Researcher: The surface this minibinder covers is a patch of strands and loops on a bacterial transcription activator effector binding domain-containing protein from Ruminococcus.

The target sequence is: MQILKNQMISRNNLVICKKKISQTDIFKFIRYASDNIRALDLEISDNVMFTTLKSEDGDLTEVIIPVNGKVKPNGDFEYQPMFRLINAVTIRHEGSFEVIGSTEKKLTEYIEDNHFEPITGPYYVVVRNDTENRDDSIIDIYIGVNYNVL

The 85-residue starting binder is: GTLPGFTIRLRERDGDRYRFDVRLDGRRYEFRATVLTPTTIEVDIFDVDADPPFDMVIHFGSTDPPDIFFQKNAGYFRRLLRLLQ

Backbone model:
């Protein structure tokens, strides 16, 4: 696995779905959210993303779904015209999502070893999610950093 | 700190919610920052001069309060705002 620096996420027209869920339920939630978007005759235009905010009350997961145009928000989701994450370091996770923590650890150790300052939590880009073969997922992990050390 | 053509000024604080007036090269933005956890800040970046106005929300990791966090990372935010223009 190769770590890449100076990476960016740049997306327009995003539907945001939030829910407090466990890590094991994230892909069920992504499928549910994606199905609801398609039921509204919206087209998903790029890879789905998510981030998880840990708290004492449980984990809040935000699923970020790029769509093919502007969307009026409703009670079920929010709309955001753009998302930009800059100065990111990234690593590709290939395999079972259940062990993504080992891949993420490689990224956070790289950041620490290079004395970068992480300024965002991880954002996950779902390149491939095989719900019938869970060992065959491809997820890119992005962490925004400040390169201000040394 | 401030950078040439770039200013961030705290205008309002209500508990964990902070509102900043931000300018870059004459263009106006508003940052609405919420401290979600002791280590997480949700930032809603609003482009005041866009027609129609729009916003972008992103989550940052910091143990500093938002006013200190933005000053420490002013270069990052200046660069980010230039991608919105």
């Amino acid at each position: 696995m190769q770590i890449l620096k100076n990476q960016m996420i740049s997306r327009n027209n995003l539907v945001i779905c939030k829910k407090k869920i466990s890590q094991t339920d994230i892909f069920k939630f992504i499928r549910y959210a994606s199905d609801n978007i398609r039921a509204l005759d919206l087209e998903i235009s790029d890879n789905v993303m998510f981030t998880t905010l840990k708290s004492e009350d449980g984990d809040l997961t935000e699923v970020i779904i790029p769509v093919n145009g502007k969307v009026k928000p409703n009670g079920d989701f929010e709309y955001q015209p753009m998302f930009r994450l800059i100065n990111a370091v990234t690593i590709r996770h290939e395999g079972s999502f259940e062990v993504i923590g080992s891949t993420e650890k490689k990224l956070t150790e790289y950041i620490e070893d290079n004395h970068f300052e992480p300024i965002t939590g991880p954002y996950y880009v779902v390149v491939r999610n095989d719900t019938e073969n869970r060992d065959d997922s491809i997820i890119d992990i992005y962490i925004g950093v400040n390169y201000n050390v040394l | 700190g401030t950078l040439p053509g770039f200013t961030i000024r705290l205008r309002e604080r209500d508990g964990d919610r902070y509102r900043f007036d931000v300018r870059l090269d004459g263009r106006r933005y508003e940052f609405r920052a919420t401290v979600l956890t002791p280590t997480t800040i949700e930032v809603d970046i609003f482009d005041v001069d866009a027609d129609p106005p729009f916003d972008m929300v992103i989550h940052f990791g910091s143990t500093d309060p938002p006013d200190i966090f933005f000053q420490k990372n002013a270069g990052y935010f200046r660069r980010l705002l230039r991608l919105l223009q």

Modeller: Every structure and binding outcome here is computed, not measured. Each mutant is compared with the reference, the best design so far.

Researcher: What does G to I at position 61 do? In the binder's fifth strand, G61 makes a backbone-to-backbone hydrogen bond with target I119.

Modeller: It is predicted to diminish binding greatly, and no reliable bound arrangement emerges. Glycine probably allows a close approach between backbones that a branched side chain obstructs.

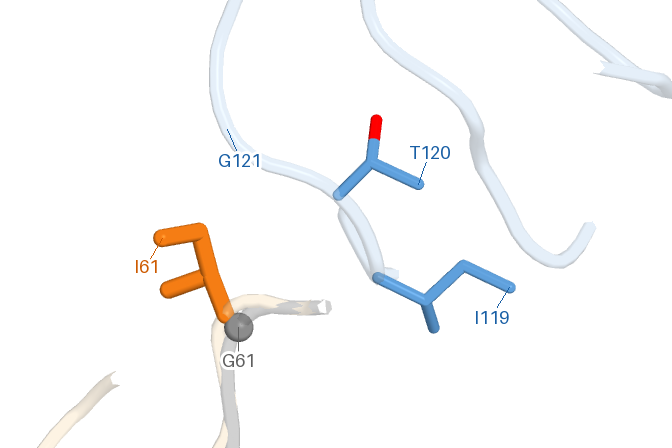
G to I at position 61, overlaid on the reference pose, with the old residue gray, the new orange, and target I119, T120 and G121 blue. Dashes in these pictures mark polar contacts in a single prediction; the description keeps to bonds found in a majority of the models.

Researcher: And I to M at position 58? That isoleucine only grazes target F83, R84 and Y123.

Modeller: Predicted binding is essentially unchanged, so isoleucine stays. Methionine rests against target F83, R84 and L85, while binder H59 stops packing against target E62. The differences may offset each other.

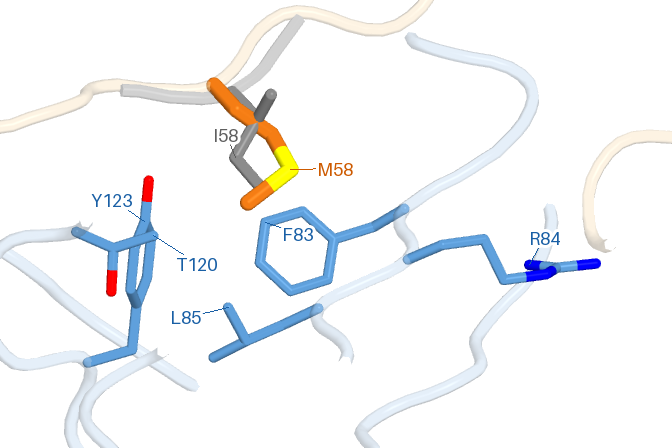
I to M at position 58, with target F83, R84, L85 and Y123.

Researcher: On the binder's helix, Y76 lies against target I86, N87 and I119 and hydrogen-bonds to the I86 backbone. What about Y to Q at position 76?

Modeller: That brings a large predicted loss, with no dependable placement of the binder. Glutamine can form hydrogen bonds, but likely lacks the reach and broad packing surface of tyrosine.

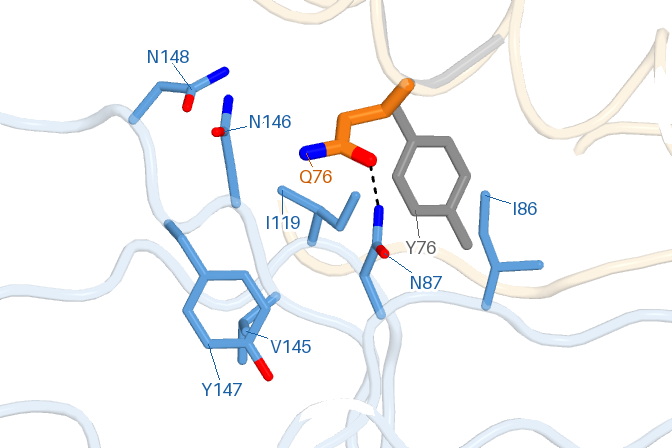
Y to Q at position 76, with target I86, N87 and I119.

Researcher: Further along the helix, L83 just brushes target M8 and I86. How does L to V at position 83 fare?

Modeller: Predicted affinity rises, and this mutant becomes the reference. Valine nestles against target R84 and I86, although binder H59 loses its packing with target E62. The shorter hydrophobic side chain seems to fit this spot more snugly.

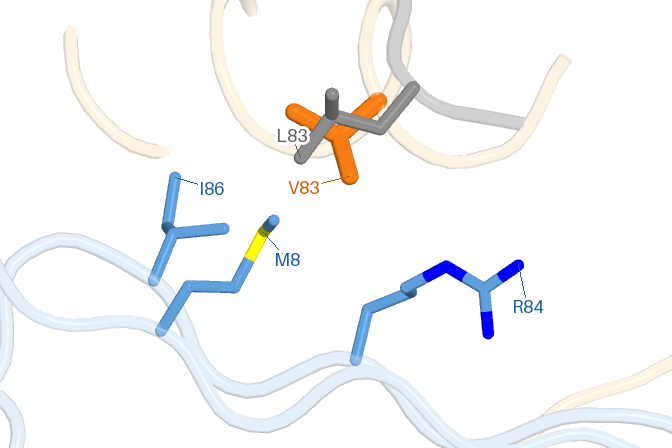
L to V at position 83, with target M8, R84 and I86.

Researcher: What of V to A at position 57, where the binder's backbone hydrogen-bonds to target Q80?

Modeller: Predicted binding is far weaker, and the binder's placement becomes uncertain. Alanine has the same backbone, so that bond does not explain it. Valine's preference for strands might help in this particular reference.

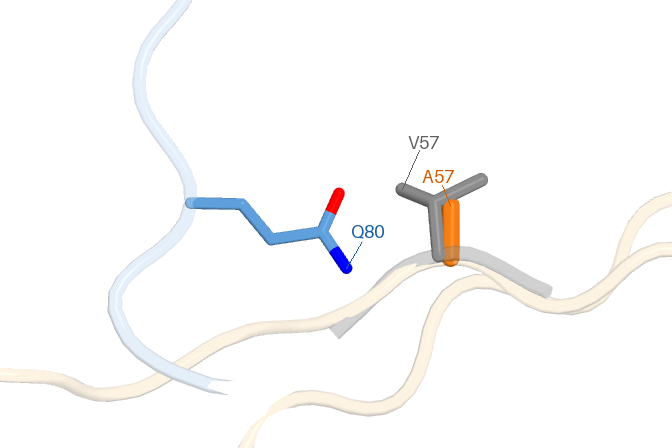
V to A at position 57, overlaid on the reference pose beside target Q80.

Researcher: Take Y to E at position 76, replacing the ring that contacts target I86, N87 and I119.

Modeller: Predicted affinity falls steeply, with no credible complex. Glutamate presumably gives up the ring's packing and puts a charge beside two hydrophobic isoleucines.

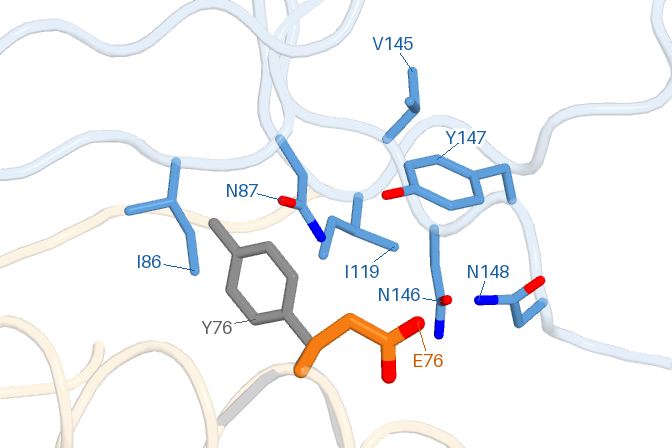
Y to E at position 76, overlaid on the reference pose beside target I86, N87 and I119.

Researcher: And the opposite charge among those same contacts, Y to K at position 76?

Modeller: It too is predicted to diminish binding sharply, leaving the arrangement unresolved. Since both charges fare badly, the missing tyrosine is the likelier cause.

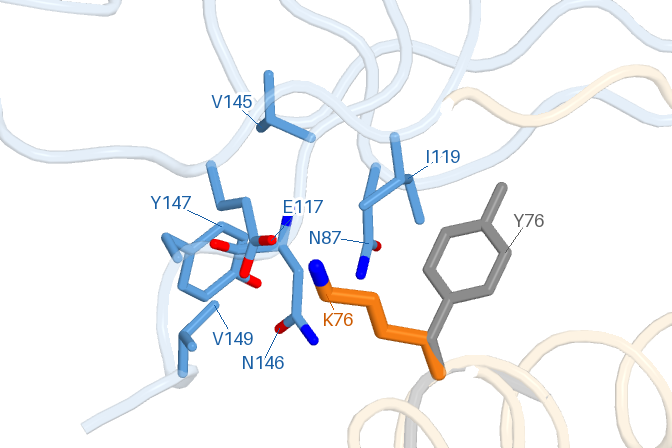
Y to K at position 76, overlaid on the reference pose beside target N87, E117 and I119.

Researcher: Helix residue N73 hydrogen-bonds to target N146. What follows from N to H at position 73?

Modeller: A large predicted loss follows, and the binder cannot be placed reliably. The bulkier ring may be unable to reproduce asparagine's hydrogen-bond geometry.

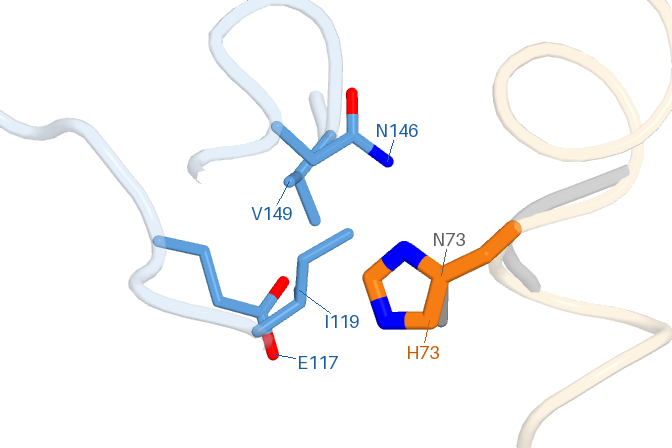
N to H at position 73, overlaid on the reference pose beside target I119 and N146.

Researcher: What about R to D at position 79? The arginine hydrogen-bonds to target N87 in the starting design, but in the reference only skims I86 and N87.

Modeller: The change is predicted to boost binding and joins V83 in the reference. Aspartate touches those residues just as lightly, so local contacts do not explain it. Elsewhere, binder I58 now meets target Y123 and binder H59 regains its packing with target E62, suggesting an indirect effect on how the binder sits.

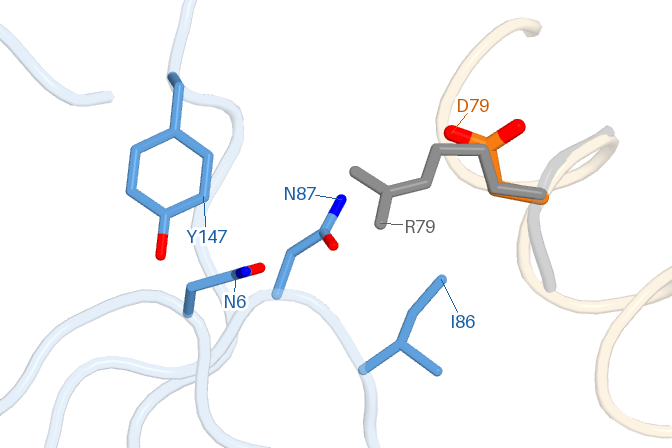
R to D at position 79, with target I86 and N87.

Researcher: Binder V83 sits against target R84 and I86. How does V to T at position 83 compare?

Modeller: Predicted binding is weaker. Threonine makes only glancing contact with target M8, R84 and I86, and binder V57 loses its hydrogen bond to target Q80. Threonine resembles valine in shape, so its polar hydroxyl is the probable cause.

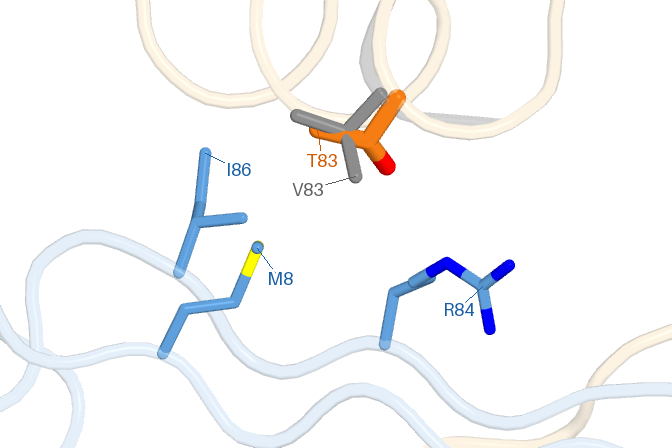
V to T at position 83, with target M8, R84 and I86.

Researcher: Its neighbour L84 leans on target M82 and R84. What does L to A at position 84 give?

Modeller: It gives a large predicted loss. Alanine scarcely reaches target M82, and binder I58 loses its packing with target F83, L85 and Y123. Leucine may therefore help seat the strand as well as the helix.

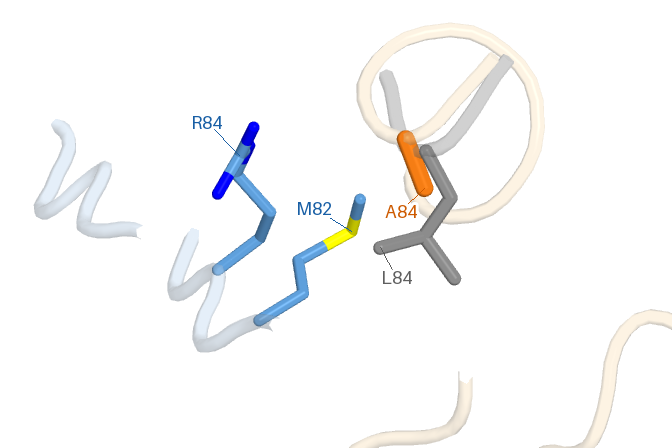
L to A at position 84, with target M82 and R84.

Researcher: And I to V at position 58, given that the reference isoleucine contacts target F83, L85 and Y123?

Modeller: Predicted affinity falls a long way. Of those three, valine keeps only F83. Being one carbon smaller, it appears unable to span this hydrophobic patch, whereas the longer methionine is tolerated in the starting design.

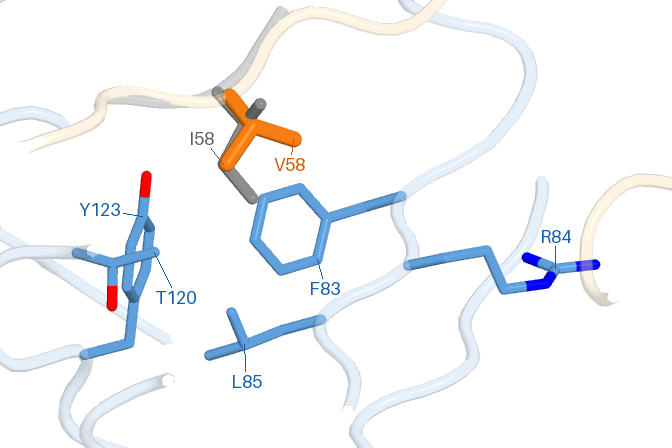
I to V at position 58, with target F83, L85 and Y123.

Researcher: Binder D79 has only slight contact with target I86 and N87. What happens with D to V at position 79?

Modeller: Predicted binding is much weaker, with no trustworthy complex. Such sparse contacts offer no explanation, though this helical position may prefer a polar residue to a branched hydrophobic one.

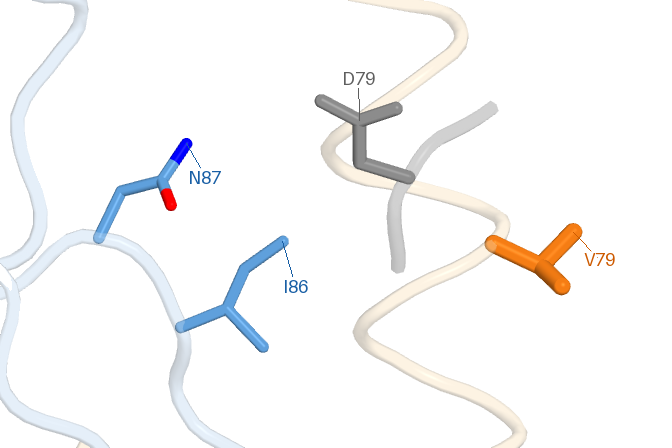
D to V at position 79, overlaid on the reference pose beside target I86 and N87.

Researcher: Consider M to E at position 56. The methionine lies across target M82, F83 and R84.

Modeller: The predicted loss is large, and no convincing bound arrangement remains. Although glutamate could in principle pair with target R84, this site seems to need nonpolar packing.

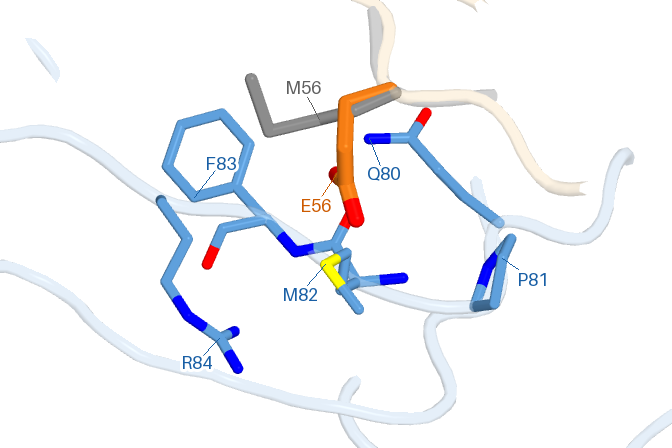
M to E at position 56, overlaid on the reference pose beside target M82, F83 and R84.

Researcher: What about Y to H at position 76? Here tyrosine packs against target I86 and I119 and still bonds to the I86 backbone.

Modeller: Predicted affinity falls sharply, with the binder's position in doubt. A smaller aromatic ring apparently does not suffice. Together with glutamine, glutamate and lysine, this suggests a need for tyrosine's combination of size and hydroxyl.

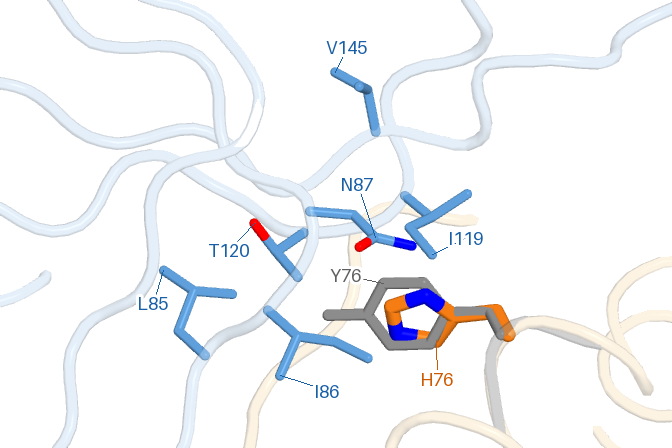
Y to H at position 76, overlaid on the reference pose beside target I86, N87 and I119.

Researcher: In the fifth strand, binder D55 hardly meets target Q80 and P81. How does D to L at position 55 turn out?

Modeller: It is a predicted gain, carried forward with D79 and V83. Leucine packs against target M82, and their backbones form a hydrogen bond. Binder F54 trades its contact with target M82 for Q80. A nonpolar side chain probably suits the methionine and helps the two strands pair.

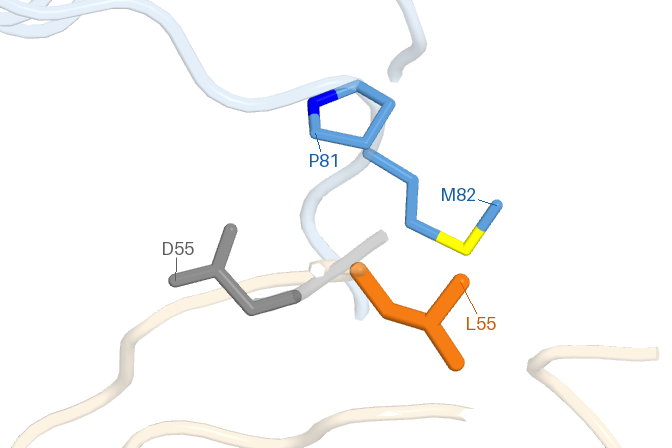
D to L at position 55, with target P81 and M82.

Researcher: With L55 both packed against and bonded to target M82, what does L to F at position 55 do?

Modeller: It is predicted to diminish binding, so leucine stays. Phenylalanine keeps both interactions, and binder M56 adds contact with target Q80, so the contacts leave this unexplained. The rigid ring may fit less comfortably.

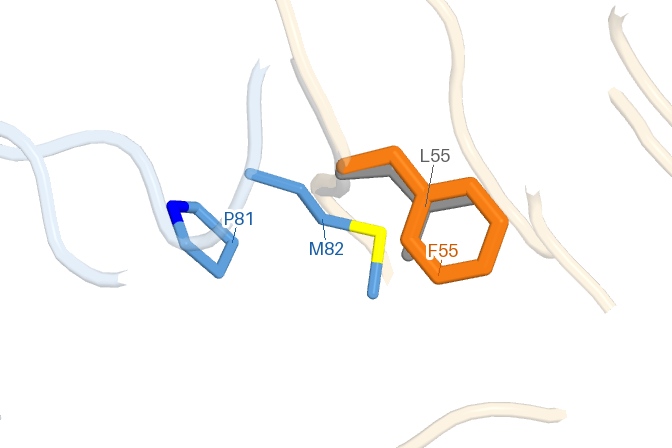
L to F at position 55, with target P81 and M82.

Researcher: What does V to A at position 57 do in this reference? The valine backbone still bonds to target Q80.

Modeller: Predicted affinity holds about level, and valine is retained. Alanine keeps the bond, while binder M56 gains contact with target Q80. The earlier large predicted loss thus seems to depend on context. Added strand pairing at L55 could compensate, but the references also differ at position 79, so neither change can take sole credit.

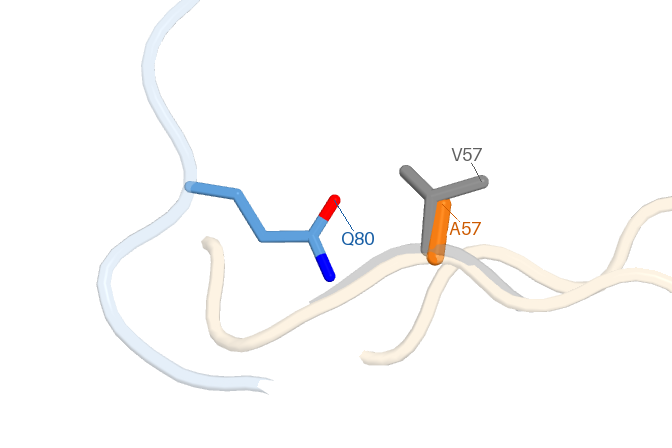
V to A at position 57, with target Q80.

Researcher: In the binder's third strand, T37 lightly touches target K54 and S55. What about T to D at position 37?

Modeller: Predicted binding is much the same, and the reference stands. Aspartate only brushes target K54, and binder H59 loses its hydrogen bond to target E62. The opposite charges on aspartate and lysine are perhaps too loosely engaged to help.

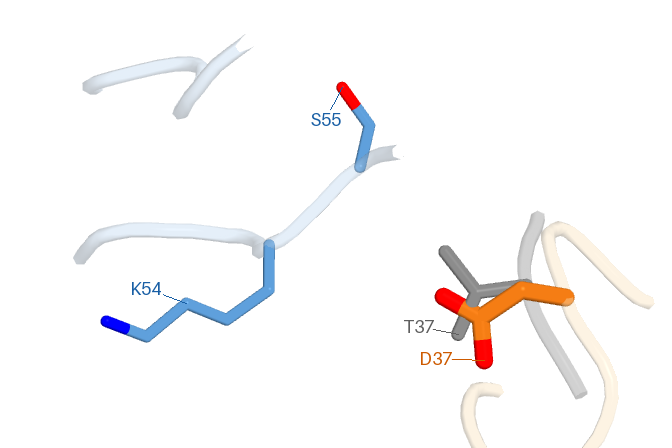
T to D at position 37, with target K54 and S55.

Researcher: Which design ranks highest overall?

Modeller: The one combining L to V at position 83, R to D at position 79 and D to L at position 55. Its predicted binding is far stronger than the starting design's, and its interface is modelled with confidence.

Its sequence is: GTLPGFTIRLRERDGDRYRFDVRLDGRRYEFRATVLTPTTIEVDIFDVDADPPFLMVIHFGSTDPPDIFFQKNAGYFRDLLRVLQ

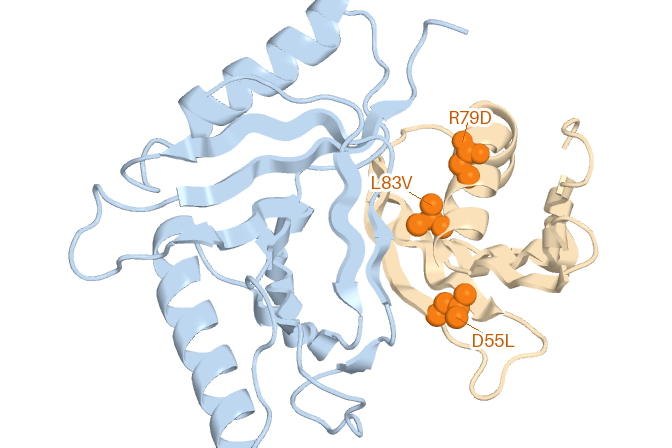
The whole final complex, with the target pale blue, the binder pale orange and side chains that differ from the start as orange spheres.

Researcher: What does this target want from a binder?

Modeller: The predictions favor a strand and a helix that together cover target Q80 to I86 and the loop around I119. On the binder's strand, they favor leucine at 55, methionine at 56, a hydrophobic side chain as large as isoleucine at 58, and glycine at 61. Binder H59 and F60 add contacts, though no mutant tests them. On the helix, they favor asparagine at 73 and tyrosine at 76 for hydrogen bonding, aspartate at 79, and nonpolar packing from valine at 83 and leucine at 84, beside the untested L80.

They argue against replacing binder Y76, adding bulk at 61 or 73, trimming 58 or 84, and placing a negative charge at 55 or 56, phenylalanine at 55, valine at 79 or a hydroxyl at 83. Valine is the safer choice at 57, where alanine is tolerated in only one of two settings.